# Fitting a nanobody to the helices of a DUF4880 domain

This site poses a problem of mixed chemistry: leucines and aromatic rings lie among acidic and basic side chains, so a binder has to cover greasy surface without leaving charges buried and unpaired. The target is a DUF4880 domain-containing protein from Burkholderiales, and the binder is a 126-residue nanobody.

Target sequence: MTQEQDDPIWSTAWQWVQREYDHESFDARARAEMTAWLLADPLHRKAYDRAARLWLLAGLVPPAATE

Starting nanobody: QVQLQESGGGLVQAGGSLRLSCAASERISNFYFMGWFRQGPGKEREFAAAILLSLGTAYYADSVKGRFTISRDNDKNTVYLQMNSLKPDDTAVYYCAAIPRNSSGSGRGFRRFAYWGQGTQVTVSS

Co-folded model of the target and the binder:
Amino acid sequence: MTQEQDDPIWSTAWQWVQREYDHESFDARARAEMTAWLLADPLHRKAYDRAARLWLLAGLVPPAATE
Amino acid sequence: QVQLQESGGGLVQAGGSLRLSCAASERISNFYFMGWFRQGPGKEREFAAAILLSLGTAYYADSVKGRFTISRDNDKNTVYLQMNSLKPDDTAVYYCAAIPRNSSGSGRGFRRFAYWGQGTQVTVSS
């Protein structure tokens, strides 16, 4: 298990990616809040980029094991 | 409502290059991701490349990384796939697809991509 999985920045980034995708609760207010968070720290943007990549790739790979 | 139209496919010799275009009927900045998928003869559809449209970050399948480059032109509402060092295994129908930012739909896998083009054939001869 990596240290990044316990990181609050990672957890927050992942939550933003999930909220943005499942967007019934992602209105203009939420977008502004996310944007402010992304701009507050370069590490936040880096974590968001990593989370978005994981979200994209996990959505493309079926739950069954593949190699 | 949203229309995606691919162009630029064709026949090319191995080692050659092609550039695919995907024109959208709306501003591409309104999408979360746009990307390219491909389906070769007798194979399942697979991810090739995508761009996160808010930040411009590109993501690639391992099989194309270093050879393919995804890019965008927001003014033309178009996403491009530059394909270099093409191999016969790259032969496929290439589909443009997009994930909307404000979609109420949910899903897994390719169903997250709500909009799809008709596909353009790329054939790489040896």

All structures and outcomes here are computed predictions of the interface, not measurements. Numbering is sequential along each chain, rather than an antibody scheme. Every substitution is made in the nanobody, on the best design so far, which I call the template.

## The helical face and the CDR3 edge

On this prediction, L55P would make binding weaker. The binder's Leu55, in CDR2, rests against target Arg45 and Tyr48. Proline has less reach and restricts the backbone, either of which could matter, though the variant has no reliable pose to inspect.

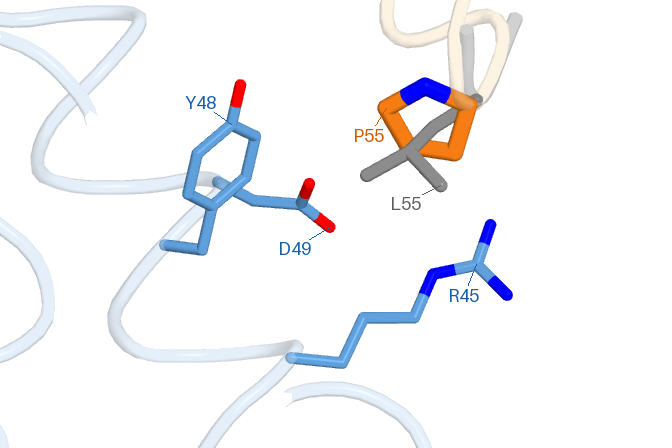
L55P laid onto the template's pose near target Arg45, Tyr48 and Asp49, with the old side chain gray, the new one orange and target residues blue. Dashes in these pictures mark polar contacts in a single prediction; only those that persist from model to model count as bonds in the text.

The F33V variant's engagement with the target likely fades. The binder's Phe33, in CDR1, lies against target Trp55 and Leu56. Valine's placement is uncertain, but it is probably too small to cover the same surface.

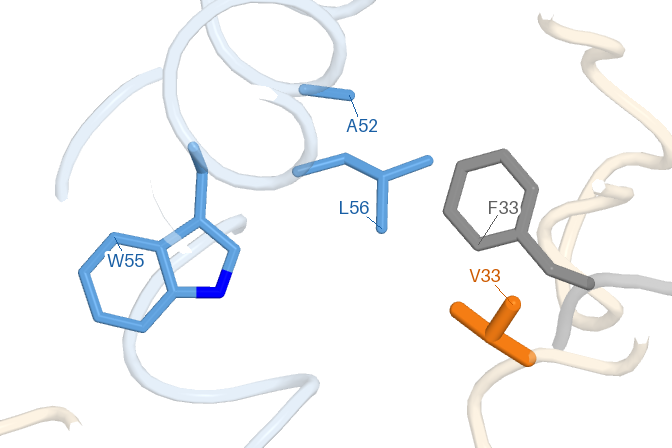
F33V beside target Ala52, Trp55 and Leu56.

The S103K variant's predicted grip is no tighter or looser than before. In CDR3, the serine only grazes target Tyr21 and the lysine only grazes target His23, so there is little to lose or gain. The template keeps serine.

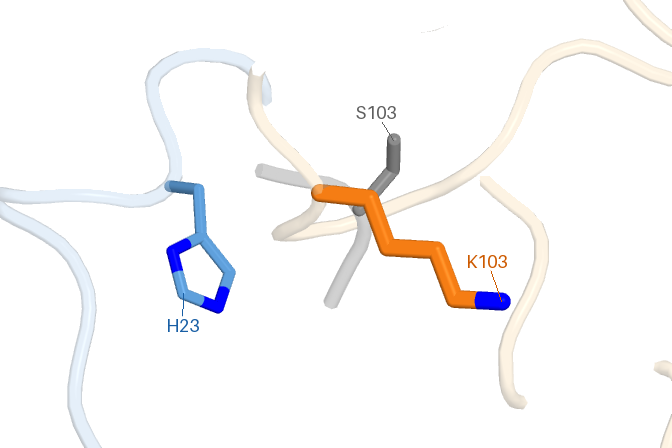
S103K beside target His23.

Predicted binding strength for I99V seems level with the template. The binder's Ile99, in CDR3, touches target Tyr21 and Trp55, while the shorter valine keeps only Tyr21. Losing that one contact appears tolerable, but isoleucine stays.

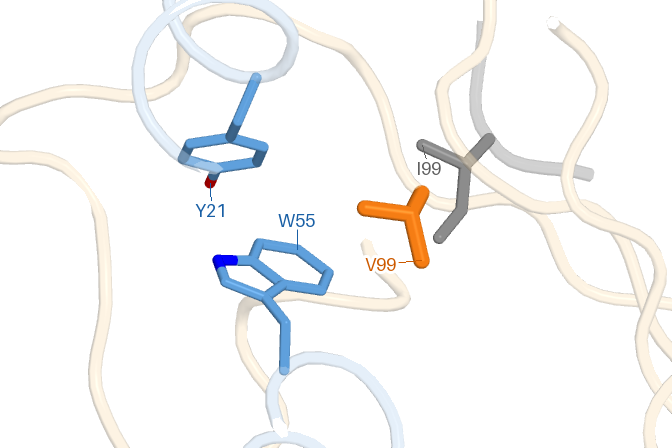
I99V with target Tyr21 and Trp55.

F33D is worth a look, because it is predicted to impair binding. No trustworthy pose emerges. Replacing the ring that covers target Trp55 and Leu56 with a carboxylate would plausibly cost both packing and the energy of stripping water from a charge.

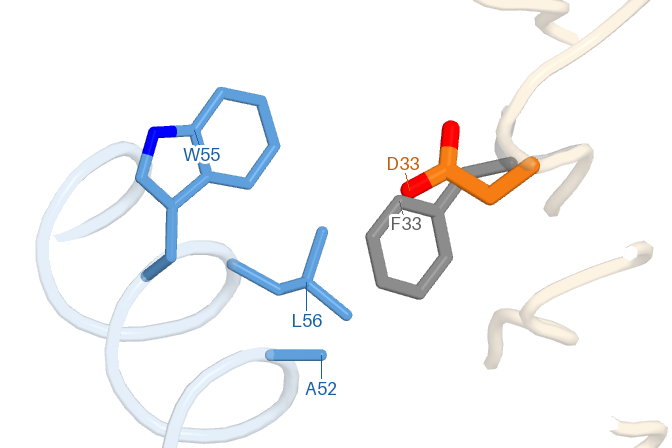
F33D laid onto the template's pose near target Ala52, Trp55 and Leu56.

F33R would also make binding weaker, on this prediction, and its pose is unresolved too. Arginine has length but cannot supply phenylalanine's nonpolar face. With valine and both charges falling short, I infer that target Trp55 and Leu56 favor a large hydrophobic partner.

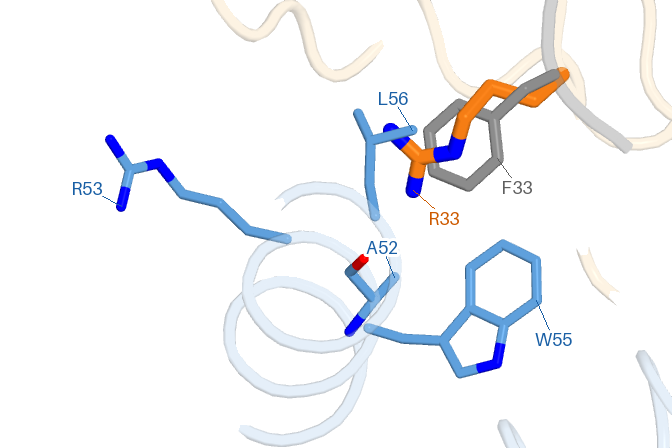
F33R laid onto the template's pose near target Ala52, Arg53, Trp55 and Leu56.

With S103R, engagement likely remains steady. Serine's faint touch on target Tyr21 goes, and arginine finds no lasting partner, although the binder's Phe110 now meets Tyr21. As with lysine, this position seems peripheral, and the template is unchanged.

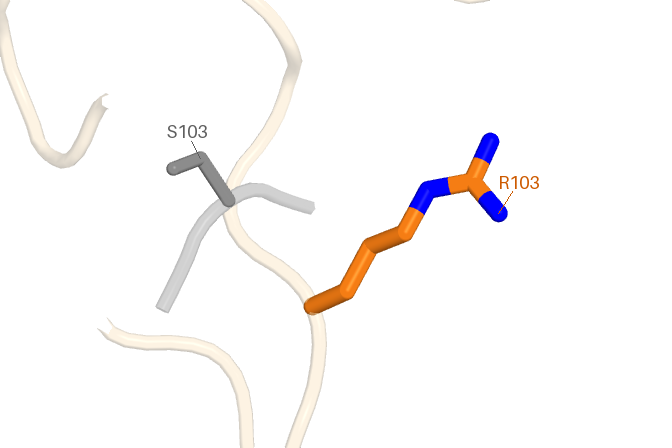
S103R, with the old binder laid onto the new pose and no target residue close enough to draw.

With N102R, S104K and R112K together in CDR3, the modelled grip is about as tight as before. The binder's Asn102 and Ser104 only skim target His23 and Glu24, respectively. The new Arg102 makes backbone hydrogen bonds with target Tyr21 and His23 and packs against Tyr21 and Asp22, while Lys104 leans on target Glu24 and bonds to it through the backbone.

Meanwhile, the binder's Arg112 had packed against target Tyr21 and Trp55 and hydrogen-bonded to the Trp55 backbone, whereas Lys112 touches target Pro63 instead. Gains and losses may cancel, and none of the three is kept.

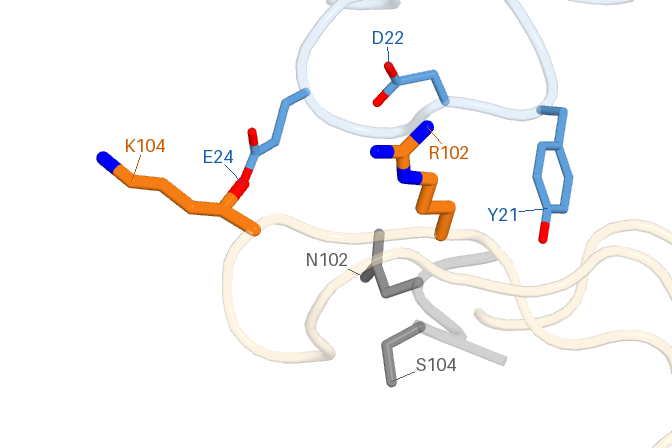
N102R and S104K near target Tyr21, Asp22 and Glu24, with the old binder laid onto the new pose.

## Around target Tyr48 and Trp55

For Y32R, T57R and S104G combined, predicted binding strength seems lower than for the template. The binder's Tyr32, in CDR1, packs against target Glu20 and Trp55 and hydrogen-bonds to Tyr48. Its Thr57 and Ser104 merely brush target Asp49 and Glu24, respectively. Losing the tyrosine is my first suspect, but with three substitutions and no dependable pose, that is a guess.

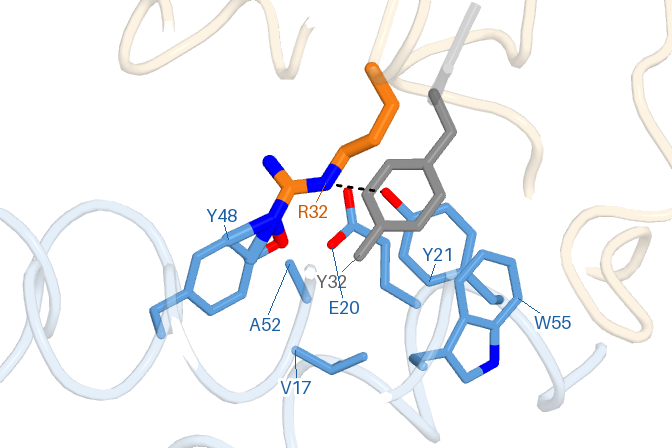
Y32R among target Val17, Glu20, Tyr21, Tyr48, Ala52 and Trp55.

L55D is of interest because it impairs modelled binding. Aspartate might in principle pair with target Arg45, but no convincing pose supports that. It gives up leucine's nonpolar contact with Arg45 and Tyr48, and could be repelled by target Asp49.

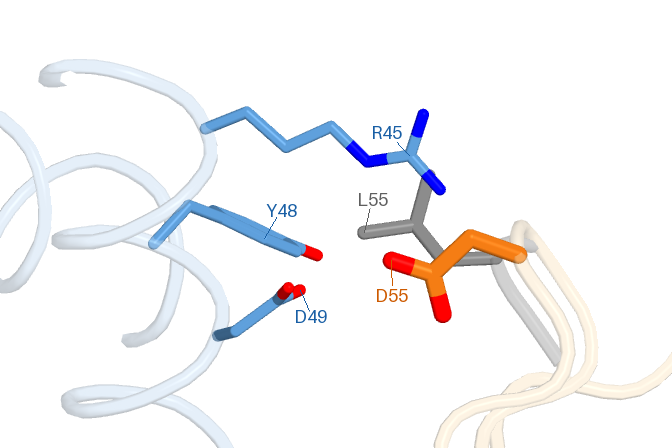
L55D laid onto the template's pose near target Arg45, Tyr48 and Asp49.

On this prediction, L55T would weaken binding as well, again without a clear pose. Threonine is uncharged and lacks proline's backbone constraint, so the simplest reading of all three replacements is that none matches leucine's hydrophobic reach toward target Arg45 and Tyr48.

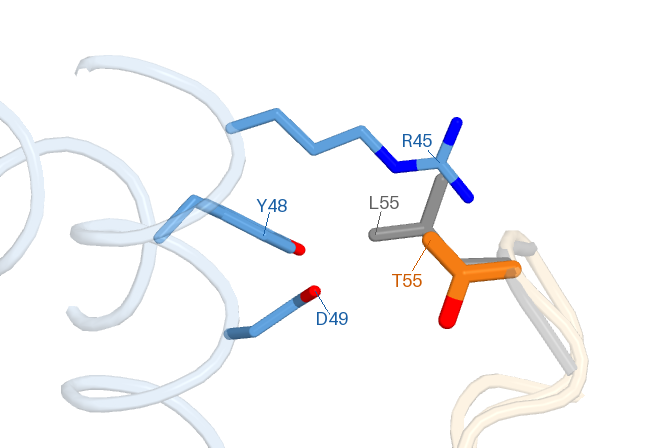
L55T laid onto the template's pose near target Arg45, Tyr48 and Asp49.

The R112N variant's engagement likely holds steady, though its pose is uncertain. Asparagine seems too short to reproduce arginine's contacts with target Tyr21 and Trp55, so those contacts may be dispensable. The template retains arginine.

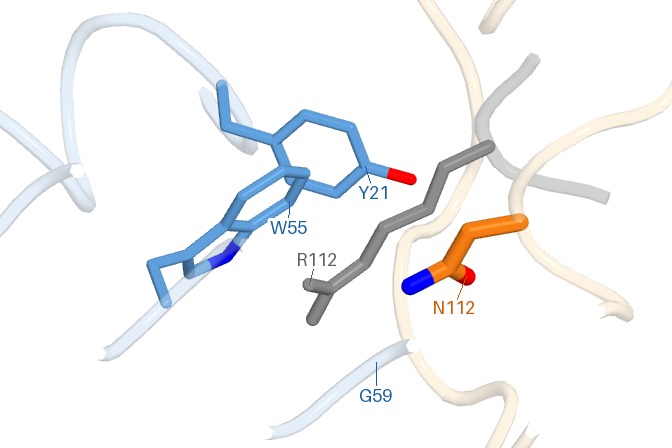
R112N near target Tyr21, Trp55 and Gly59.

## CDR3 and the region around target Glu20 and Tyr21

With T57I, R101F and R108G together, the predicted grip is far tighter than before. The binder's Arg101 trades a salt bridge with target Glu20 for phenylalanine packing against Glu20 and Tyr21. Binder position 57 still just grazes target Asp49, and position 108 loses a slight touch on target Gly59. The binder's Asn102 and Ser104 gain hydrogen bonds to target Asp22 and Glu24, respectively.

An exposed salt bridge often contributes little, so a ring covering Tyr21 could be the better bargain, but no design isolates it. All three substitutions enter the template.

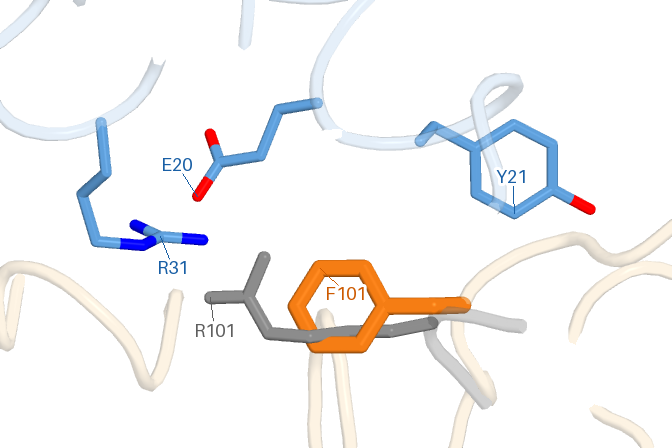
R101F near target Glu20, Tyr21 and Arg31, with the old binder laid onto the new pose.

Predicted binding strength for F110R seems higher than for this new template. The binder's Phe110 touched target Leu60 in the starting design but has no stable contact by now, and neither does arginine. The hydrogen bond from binder Ser104 to target Glu24 is also lost, so the contacts don't explain the gain. Arg110 is carried forward.

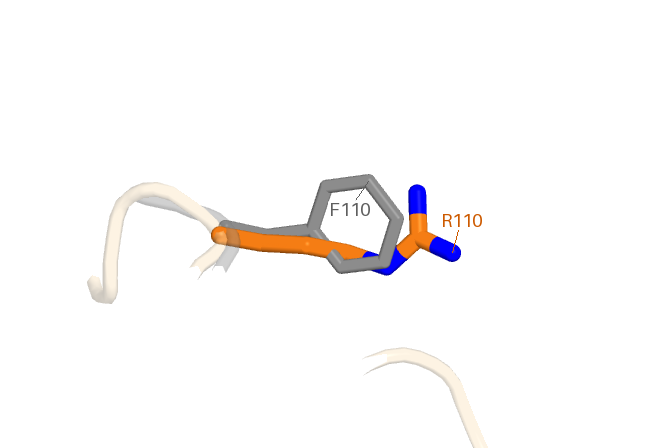
F110R, with no target residue close enough to draw.

The combination of Y32N, I99T and N102R deserves a look, because it is predicted to impair binding severely. In this template, binder Tyr32 hydrogen-bonds to the backbone of target Val17 and packs against Glu20, Tyr21 and Trp55, while asparagine offers only a hydrogen bond to Glu20. Binder position 99 leaves target Trp55 and just brushes His23. Binder Asn102 had packed against target Tyr21 and bonded to its backbone and to Asp22, but arginine only skims target His23, Phe26 and Asp27.

The pose shifts too. The binder's Ser54 and Leu55 lose target Glu20 and Tyr48, respectively, and new contacts from its Tyr59 to target Asp49 and its Pro100 to target His23 apparently cannot compensate. Arg102 appeared earlier in a design with no predicted loss, so I would not blame it alone.

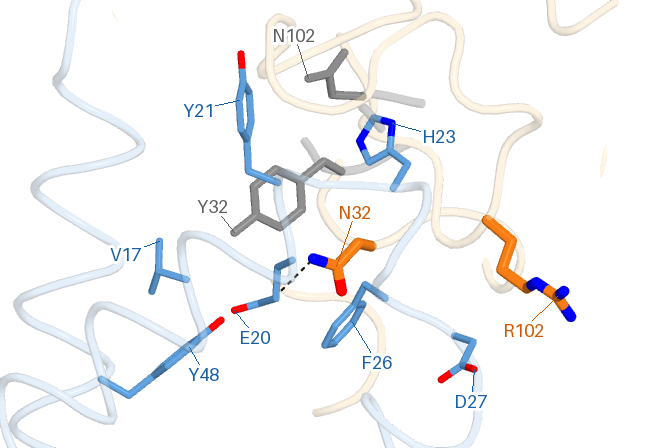
Y32N and N102R with target Val17, Glu20, Tyr21, His23, Phe26, Asp27 and Tyr48.

## CDR2 and its neighbors

On this prediction, Y32V, S54Y and L55Y together would make binding much weaker. They remove the binder's Tyr32 ring, the Ser54 side chain that bonds to target Glu20, and the Leu55 side chain on target Tyr48. Two adjacent tyrosines might crowd the loop, but without a credible pose the causes cannot be separated.

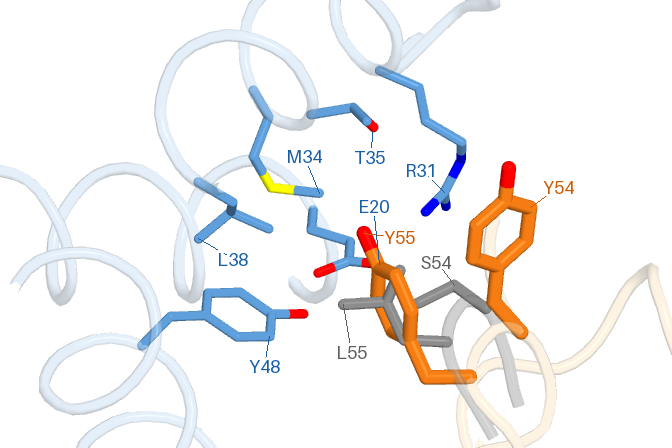
L55Y and S54Y near target Glu20, Arg31, Met34, Thr35, Leu38 and Tyr48.

The Y59V variant's engagement with the target likely intensifies. The binder's Tyr59 hydrogen-bonds to the backbone of target Asp49 and packs against Ala52, Arg53 and Leu56. Valine gives up the bond and Ala52, keeps Arg53 and Leu56, and adds target Leu57. The smaller side chain may let CDR2 settle closer, since binder Ile57 now packs against target Arg53 and binder Ala58 makes a backbone hydrogen bond to it. Val59 is kept.

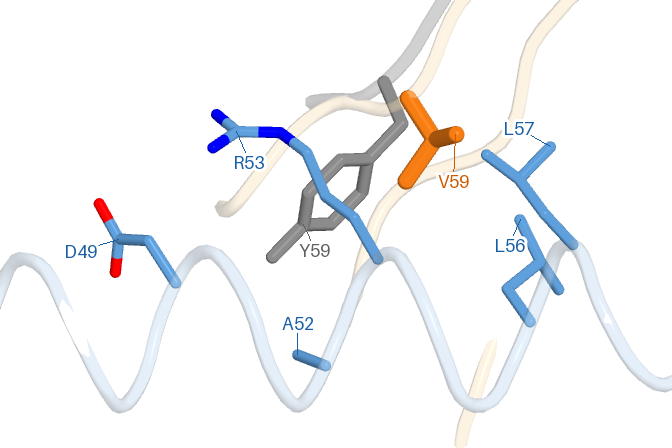
Y59V with target Asp49, Ala52, Arg53, Leu56 and Leu57.

## What this target wants

The best design overall carries T57I, Y59V, R101F, R108G and F110R. It is predicted to bind far better than the starting nanobody, with a confidently modelled interface.

Final nanobody: QVQLQESGGGLVQAGGSLRLSCAASERISNFYFMGWFRQGPGKEREFAAAILLSLGIAVYADSVKGRFTISRDNDKNTVYLQMNSLKPDDTAVYYCAAIPFNSSGSGGGRRRFAYWGQGTQVTVSS

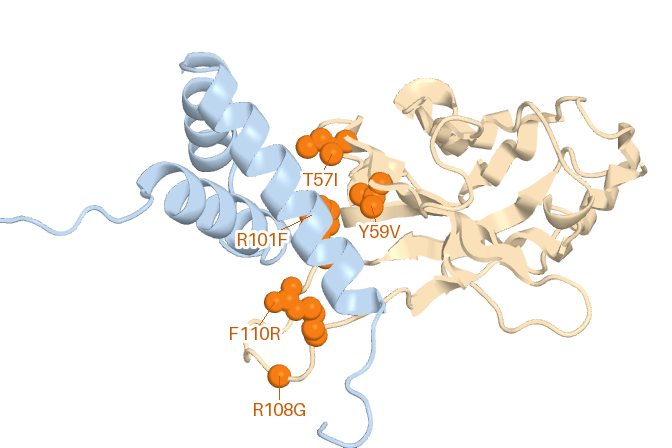
The final complex, with the target pale blue, the binder pale orange and side chains that differ from the start as orange spheres.

The predictions favor hydrophobic cover for target Trp55, Leu56, Leu57 and Leu60. The binder supplies it with Phe33 and Ile99, the framework's Phe37 and Phe47, Ala50, Phe113 and a compact Val59. Of these, only positions 33, 59 and 99 were varied. Target Tyr48 is met by the binder's aliphatic Leu52, Leu55 and Ile57.

Around target Glu20 and Tyr21, the favored arrangement has rings at binder positions 32 and 101, with hydrogen bonds from binder Ser54 and Asn102, although this evidence comes from combined substitutions. Binder position 103 seems indifferent to added positive charge, position 112 appears tolerant, and arginine is preferred to phenylalanine at 110 for unclear reasons.

The predictions argue against shrinking or charging the binder's Phe33, and against short or polar replacements for its Leu55. Be wary of removing its Tyr32 too, since every design that does so has weaker predicted binding, though always alongside other substitutions.